# Mutating a minibinder against a reactive intermediate/imine deaminase

A protein surface that mixes charged and nonpolar side chains asks two things of a binder: to cover hydrocarbon, and to replace the water it strips from polar groups. The largely helical site considered here, on a reactive intermediate/imine deaminase from Paenibacillaceae, is such a surface. All structures and binding effects described below are computed, not measured.

Target sequence: MNTNLNYGMDEVPFSPATPTDSLLFVSGQGATDPVTGEVTADDLEGQTLMTIRNISKILAQSGLTLEDVVKVNIYLKNRADYELFNRIYARLFPRPYPARTLVYCDLNFDLLVEIDVVAQLRKSTE

Starting minibinder, 64 residues: MKVKIKKYTPNGNETYEIDYEEDGESYFIDIAEAYDGGFVVQTSEFEYYRVTKEEAEEIVKKYQ

Here is the predicted structure of the unmutated complex.
């Protein structure tokens, strides 16, 4: 079972996430099925939703949710998708919105969007 | 009701994806084990909450 973007390999040379003392850095995620590694949706909305679900499951391993995200990096394949992506994104991320960078670039597989995040680790409570 | 449940264990942690349809609408519940032994639930209504292992198992049973 592979929770990273698979790139056609059995084992990939990156972790799903890496912590520091205060932050969790999550590897770029796409709309890949976590069991098969295949892209699961054909359109931007479906891919963005699955990408966010994949990120959320990785965050959950550290006891975090999307509410803990402080930075989002978005890699969008098509410039024409910007306005639609923002409408989808606004529905999927909780307020207040984290800091964000969005760039356009080619992506692996049939991905329309790839997203990585940085989240704030929760302190151990008293 | 049509239900699909996927279970997998990334890095040894249990994760469930529950996808279901109700009245023509699609919903999901994702349930993921945290390293501290608790579980985090995320729903298609974008609710997020922590549960115990026993509570996570009860949620999964509802859809099996």
């Amino acid at each position: 079972m592979n929770t990273n973007l698979n790139y056609g390999m059995d084992e990939v040379p990156f972790s799903p996430a890496t912590p520091t003392d205060s932050l969790l850095f999550v590897s770029g995620q796409g709309a890949t099925d976590p069991v098969t590694g295949e892209v699961t949706a054909d359109d931007l909305e479906g891919q963005t939703l699955m990408t966010i679900r994949n990120i959320s499951k990785i965050l959950a391993q550290s006891g975090l949710t999307l509410e803990d995200v402080v930075k989002v990096n978005i890699y969008l394949k098509n410039r024409a998708d910007y306005e639609l992506f923002n409408r989808i994104y606004a529905r999927l991320f909780p307020r207040p919105y984290p800091a964000r960078t969005l760039v356009y670039c080619d992506l692996n597989f049939d991905l329309l969007v790839e997203i990585d995040v940085v989240a704030q680790l929760r302190k151990s409570t008293e | 009701m049509k239900v699909k449940i996927k279970k997998y264990t990334p890095n040894g942690n249990e994760t469930y994806e529950i996808d279901y349809e109700e009245d023509g609408e699609s919903y999901f519940i994702d349930i993921a084990e945290a390293y501290d032994g608790g579980f985090v639930v995320q729903t298609s209504e974008f609710e997020y909450y922590r549960v115990t292992k026993e509570e996570a198992e009860e949620i999964v049973k509802k859809y099996q």

The binder lays a sheet against the site. Its Glu17 pairs with target Lys57, its Asp19 and Asp30 pair with target Arg53, and its Phe28 covers target Leu49 and Arg53. Mutations always belong to the binder, and each variant is made from, and compared with, the best design so far.

## Glu17Thr

Glu17Thr is predicted to destabilize the complex greatly. Glutamate on the second strand lies against target Pro34 and forms a salt bridge with Lys57. Short, neutral threonine probably cannot reach this lysine, although no reliable pose emerges to confirm that.

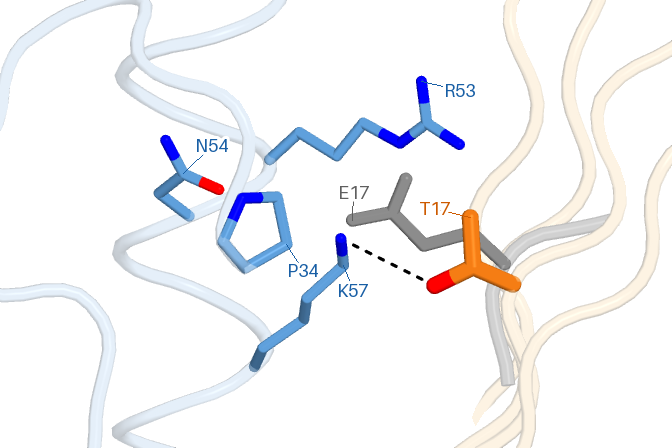
Glu17Thr near target Pro34 and Lys57, with the old side chain gray, the new one orange and target residues blue. The close-ups each come from a single predicted structure, whose polar contacts are dashed; only those that persist from model to model count as bonds in the text.

## Asn13Asp, Phe28Leu, Phe46Tyr and Tyr48Phe

This variant is a much poorer predicted binder. Three mutations alter aromatic residues that cover target Leu49, Arg53, Leu92, Thr65 and Leu66, while the fourth puts a charge near Gln61. Its placement is uncertain, and no single mutation can be blamed.

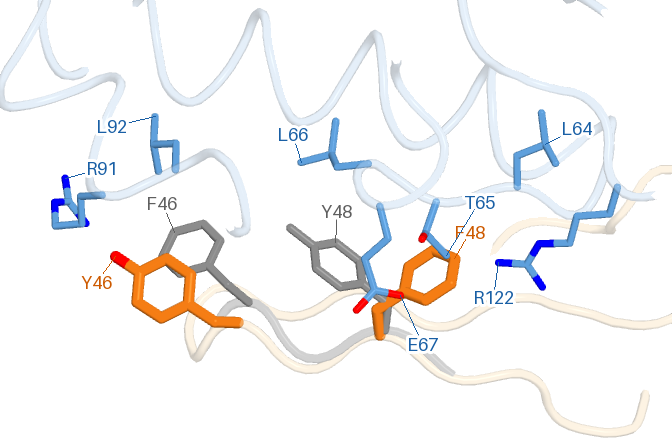
Phe46Tyr and Tyr48Phe, overlaid on the earlier pose, near target Thr65, Leu66 and Leu92.

## Pro10His, Asn13Phe, Tyr35Arg and Phe46Gly

Together these mutations are computed to be favorable, and all are carried forward. His10 adds contact with target Pro34, and Phe13 rests on target Gln61, which asparagine only grazed. In a binder loop, Arg35 retains the backbone hydrogen bond to target Gln61 and adds a bond to Ser62. These gains may outweigh the packing on target Leu92 that glycine gives up.

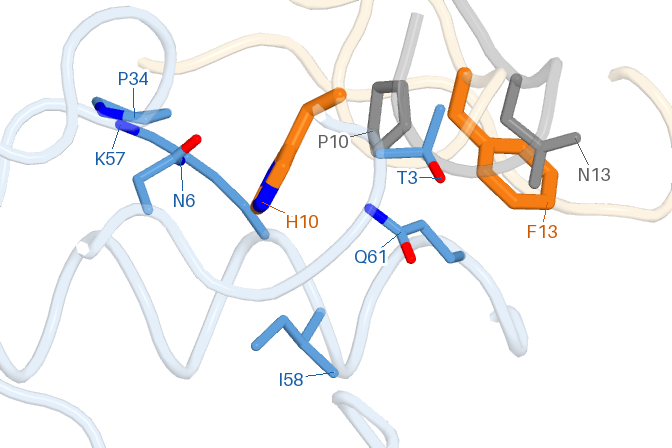
Pro10His and Asn13Phe near target Pro34, Lys57 and Gln61.

## His10Pro, Phe13Asn, Glu14Asp and Arg35Phe

The combination is predicted to be strongly destabilizing. The restored Pro10 and Asn13 scarcely reach target Gln61, and Phe35 lacks arginine's hydrogen bond to target Ser62. Position 14 makes no lasting contact in either form, so the weakened hold around the glutamine is the likelier cause.

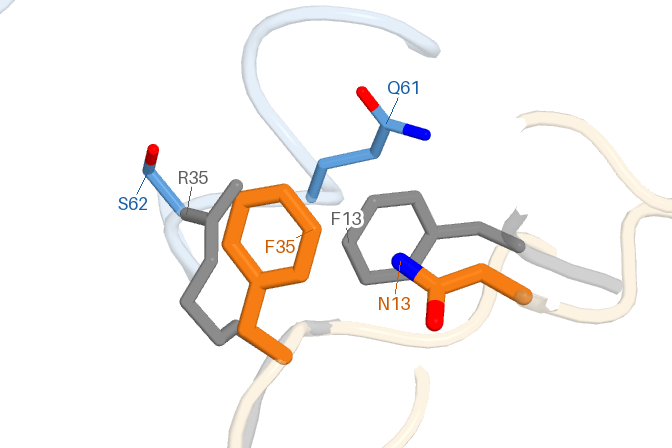
Arg35Phe and Phe13Asn near target Gln61 and Ser62.

## Tyr8Glu, Asn11Leu, Phe28Ile and Val40Leu

These four mutations give a far poorer predicted binder, which adopts a different pose. Glu8 loses tyrosine's contacts with target Pro34, Val35 and Lys57, and Leu11 cannot reproduce asparagine's hydrogen bond to Gln61. Ile28 still meets target Arg53, while position 40 moves from target Ala60 to Thr65 and Glu67.

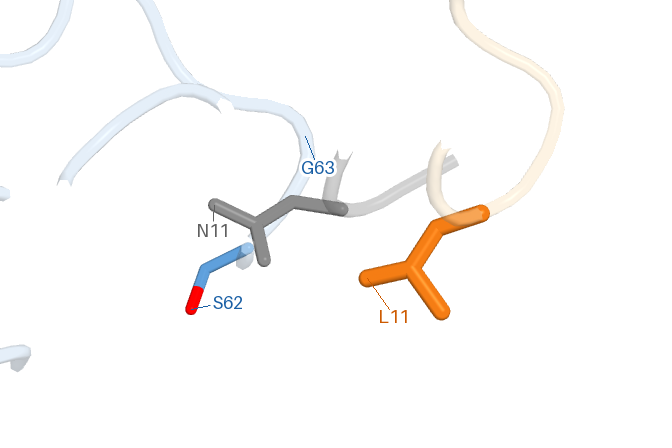
Asn11Leu near target Ser62 and Gly63, with the old binder overlaid on the new pose.

## Glu17Leu, Asp19Tyr, Phe28Tyr and Glu45Asp

The computed effect is highly unfavorable, and no dependable pose results. The first two mutations remove carboxylates paired with target Arg53 and Lys57. Leaving this basic patch with fewer counter-charges is a plausible cause, though the other mutations may contribute.

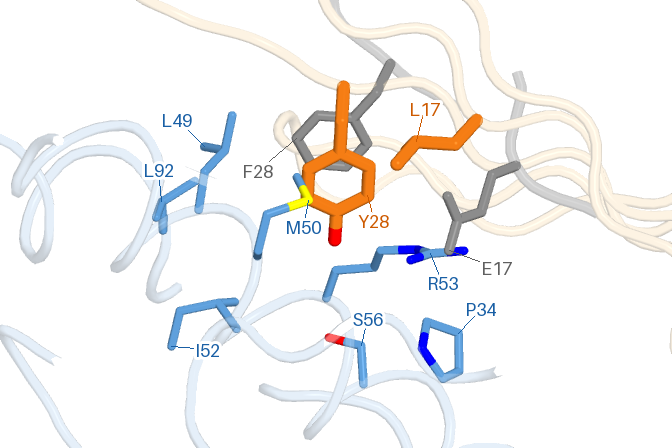
Phe28Tyr and Glu17Leu near target Leu49, Arg53 and Pro34.

## Ala32Phe

Ala32Phe is predicted to destabilize the complex severely. Alanine on the third strand touches target Lys57, and the ring extends this contact to Ser56 and Ala60. However, binder His10 and Arg35 lose their backbone hydrogen bonds to target Gln61, suggesting that the bulk disturbs the fit in this setting.

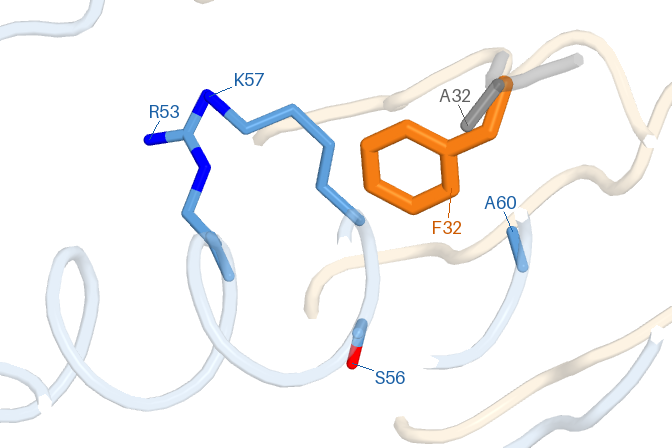
Ala32Phe near target Ser56, Lys57 and Ala60.

## Ala32Phe, Gln42Leu and Glu45Asp

This trio is predicted to stabilize the complex and becomes the best design so far. On the fourth strand, position 42 trades a hydrogen bond to target Ser56 for packing against Ile52 and Arg53, and Asp45 gains a backbone hydrogen bond to target Arg91. The binder shifts, releasing target Asp33, Pro34 and Val35 from its Lys6 and Tyr8. Phe32 now sits over target Ser56 and Ala60, apparently accommodated through one or both accompanying mutations.

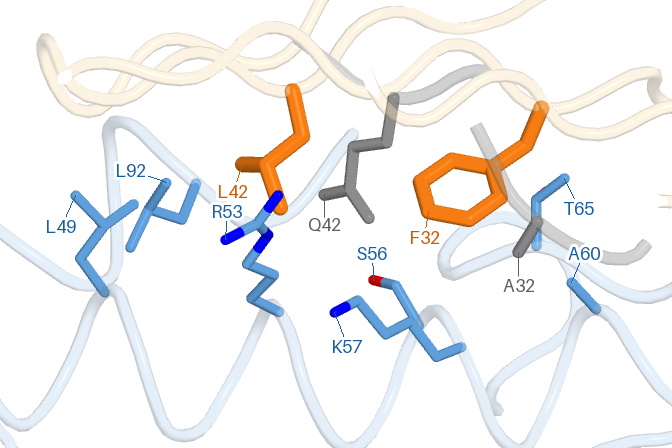
Gln42Leu and Ala32Phe near target Arg53, Ser56 and Ala60.

## Glu17His, Phe32Gln and Leu42Phe

Predicted binding is essentially unchanged, and the variant is not retained. His17 still lies against target Lys57 but lacks the salt bridge. Gln32 hydrogen-bonds to target Ser56, and Phe42 spreads over target Leu49, Ile52, Arg53 and Ser56. Gains and losses may cancel; in this company, the charge at position 17 is dispensable.

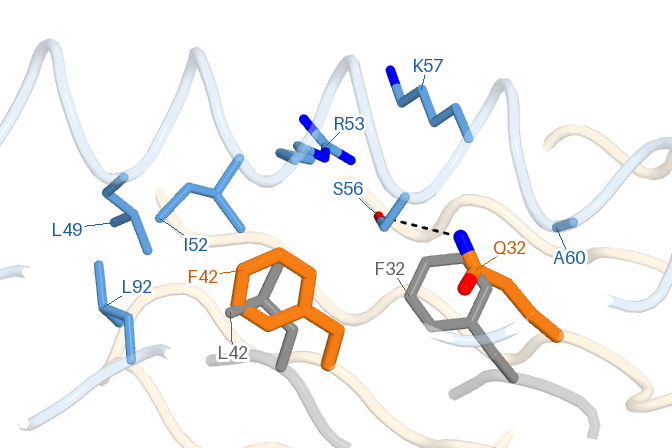
Leu42Phe and Phe32Gln near target Leu49, Ile52, Arg53 and Ser56.

## Leu42Val

Shortening Leu42 to valine is computed to be very unfavorable. Valine no longer reaches target Ile52 and Arg53, and the binder shifts, recovering its earlier contacts with target Asp33 and Pro34. A longer nonpolar side chain here seems to support the newer pose.

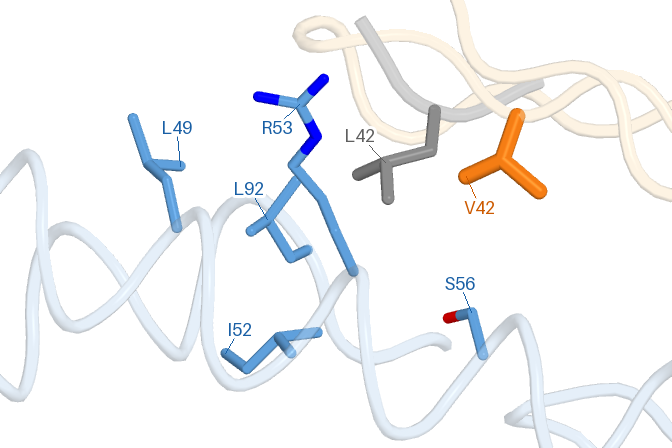
Leu42Val near target Ile52 and Arg53.

## Phe28Glu, Val40Asp and Gly46Phe

The result is a poorer predicted binder. Glu28 exchanges packing on target Leu49 and Arg53 for a salt bridge to that arginine, but binder Asp19 loses its own. Asp40 hydrogen-bonds to target Thr65 yet approaches target Glu67, where like charges may repel. Phe46 finds target Glu45, Leu49 and Ile88, but gives up glycine's backbone bond to Arg91.

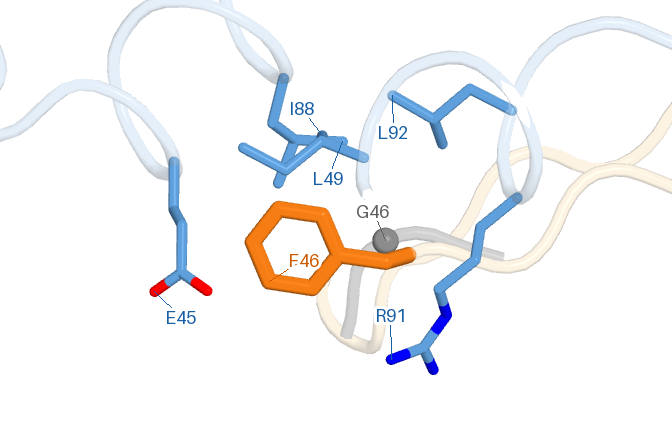
Gly46Phe near target Glu45, Leu49, Ile88 and Arg91.

## Glu17Ala, Phe28Leu and Glu47Val

A large destabilization is predicted for this set, with no trustworthy pose. It removes salt bridges to target Lys57 and Arg91, along with the ring covering target Leu49 and Arg53. Any of these losses could matter.

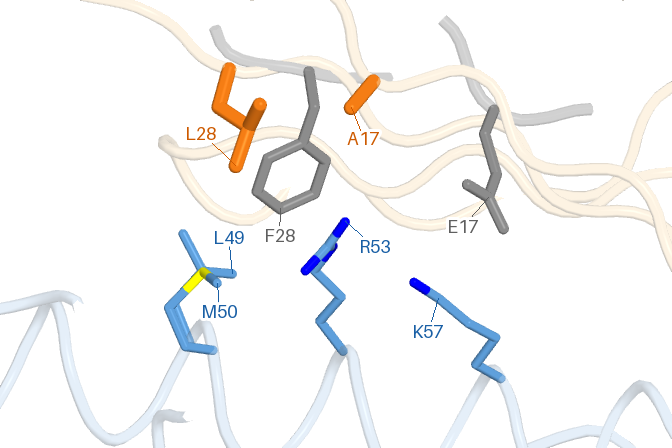
Phe28Leu and Glu17Ala near target Leu49, Arg53 and Lys57.

## Phe32His

Phe32His yields a better predicted binder and is carried forward. The smaller, polar ring lies on target Lys57 and Ala60 instead of Ser56 and Ala60, and may suit this partly polar surface better. Binder Arg35 also gains packing and a backbone hydrogen bond at target Gly63, so part of the benefit may be indirect.

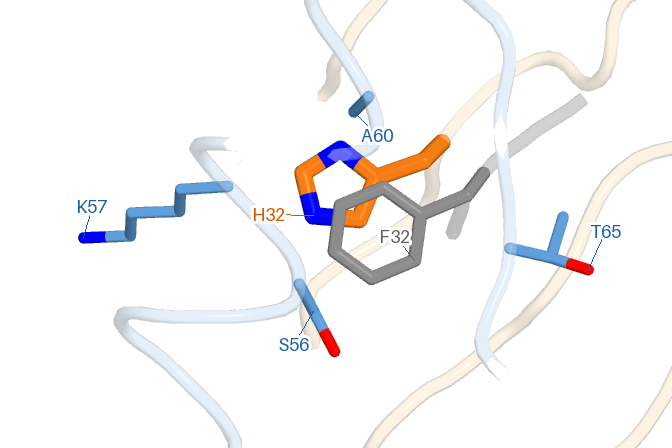
Phe32His near target Ser56, Lys57 and Ala60.

## Arg35Leu

Arg35Leu is computed to be strongly unfavorable, leaving the pose unresolved. By now the arginine runs along target Gly63 and Leu64, pairs with Asp68 and hydrogen-bonds to the backbone of Gln120 and Leu121. Leucine offers neither the charge nor the side-chain donors, which probably explains the loss.

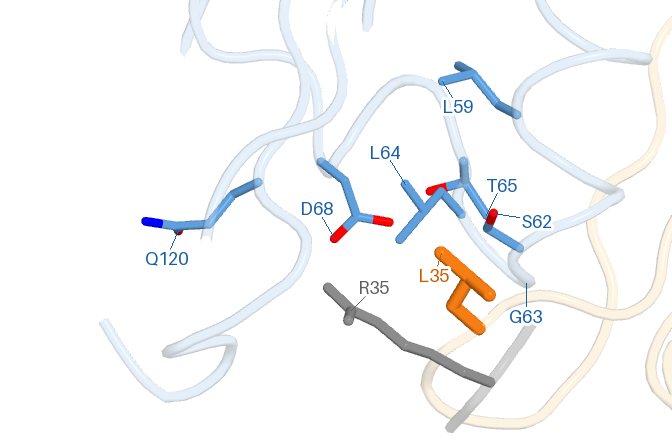
Arg35Leu, overlaid on the earlier pose, near target Gly63, Leu64, Asp68 and Gln120.

## Phe13Leu, Ala34Val and Val40Ser

These mutations are predicted to destabilize the complex sharply. Leu13 loses the ring's close fit on target Ser62 and Gly63, while Val34 and Ser40 both touch target Thr65. Binder Arg35, though unmutated, loses target Leu64, Asp68 and Gln120, suggesting that its placement depends on its neighbors.

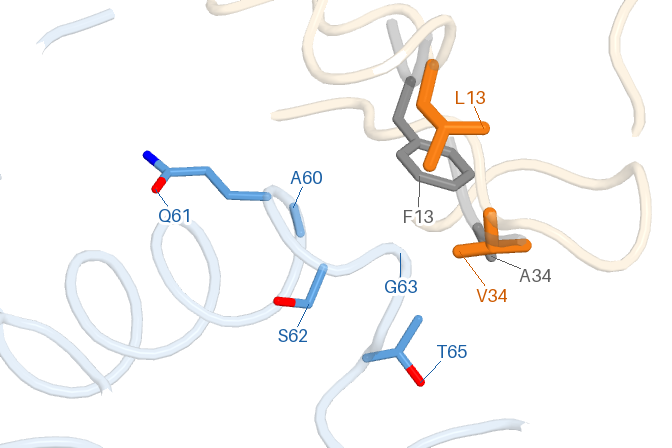
Phe13Leu and Ala34Val near target Ser62, Gly63 and Thr65.

## Arg35Ile

With Arg35Ile, the design is a far poorer predicted binder. It docks differently, placing isoleucine against target Glu45, Arg87, Ile88 and Arg91, away from Asp68. As with leucine, hydrocarbon alone seems unable to replace arginine's polar network.

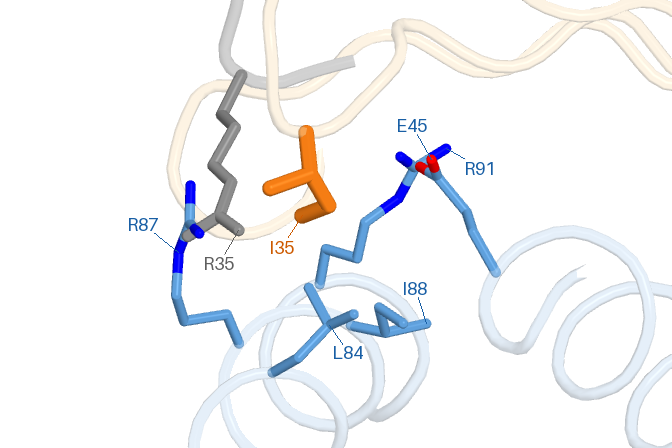
Arg35Ile near target Glu45, Arg87, Ile88 and Arg91, with the old binder overlaid on the new pose.

## His10Pro, Phe13Leu and Arg35Tyr

The three mutations are computed to be highly unfavorable, and the binder has no convincing placement. They replace side chains that cover target Gln61 through Leu64, and tyrosine cannot form the salt bridge to target Asp68. Their separate contributions are unknown.

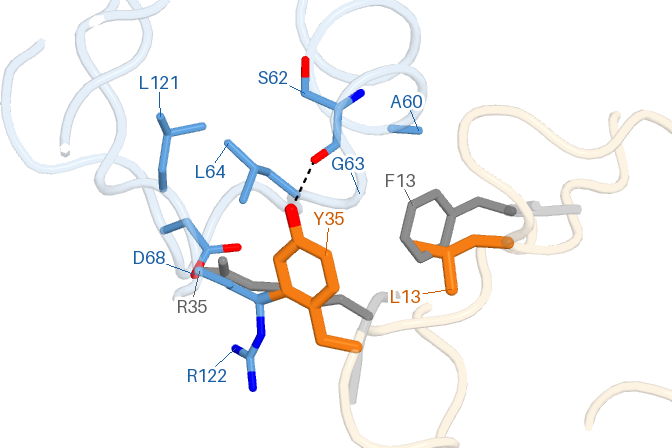
Arg35Tyr and Phe13Leu near target Ser62, Gly63, Leu64 and Asp68.

## The resulting design

The best design overall is the Phe32His variant, which also carries Pro10His, Asn13Phe, Tyr35Arg, Gln42Leu, Glu45Asp and Phe46Gly. It is a far better predicted binder than the starting design, and its interface is modelled with confidence.

Final sequence: MKVKIKKYTHNGFETYEIDYEEDGESYFIDIHEARDGGFVVLTSDGEYYRVTKEEAEEIVKKYQ

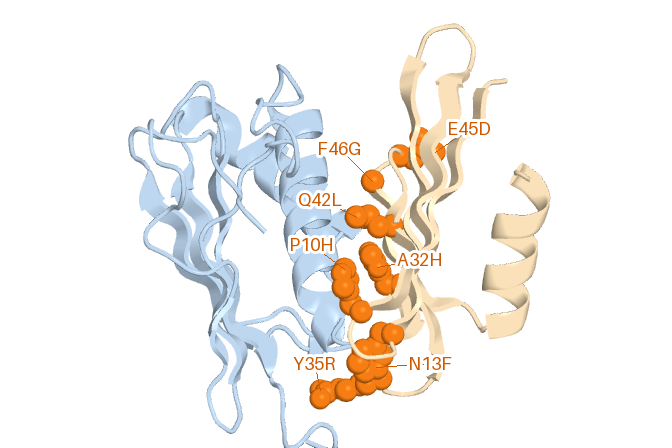
The final complex, with the target pale blue, the binder pale orange and side chains that differ from the start as orange spheres.

## What the target asks of a binder

The predictions favor arginine at binder position 35, reaching target Asp68 and nearby backbone, and a small polar ring at 32, over target Lys57 and Ala60. Position 42 calls for a nonpolar side chain long enough to meet target Arg53, such as leucine. With less direct evidence, they favor His10, Asn11 and Phe13 around target Gln61 to Gly63, Phe28 over target Leu49, and carboxylates at 17, 19 and 30 facing target Lys57 and Arg53.

They disfavor aliphatic residues at 35, valine at 42, threonine at 17, and possibly an acid at 40 beside target Glu67. Bulk at 32 is favored only in a suitable setting, so that position is best chosen together with its neighbors.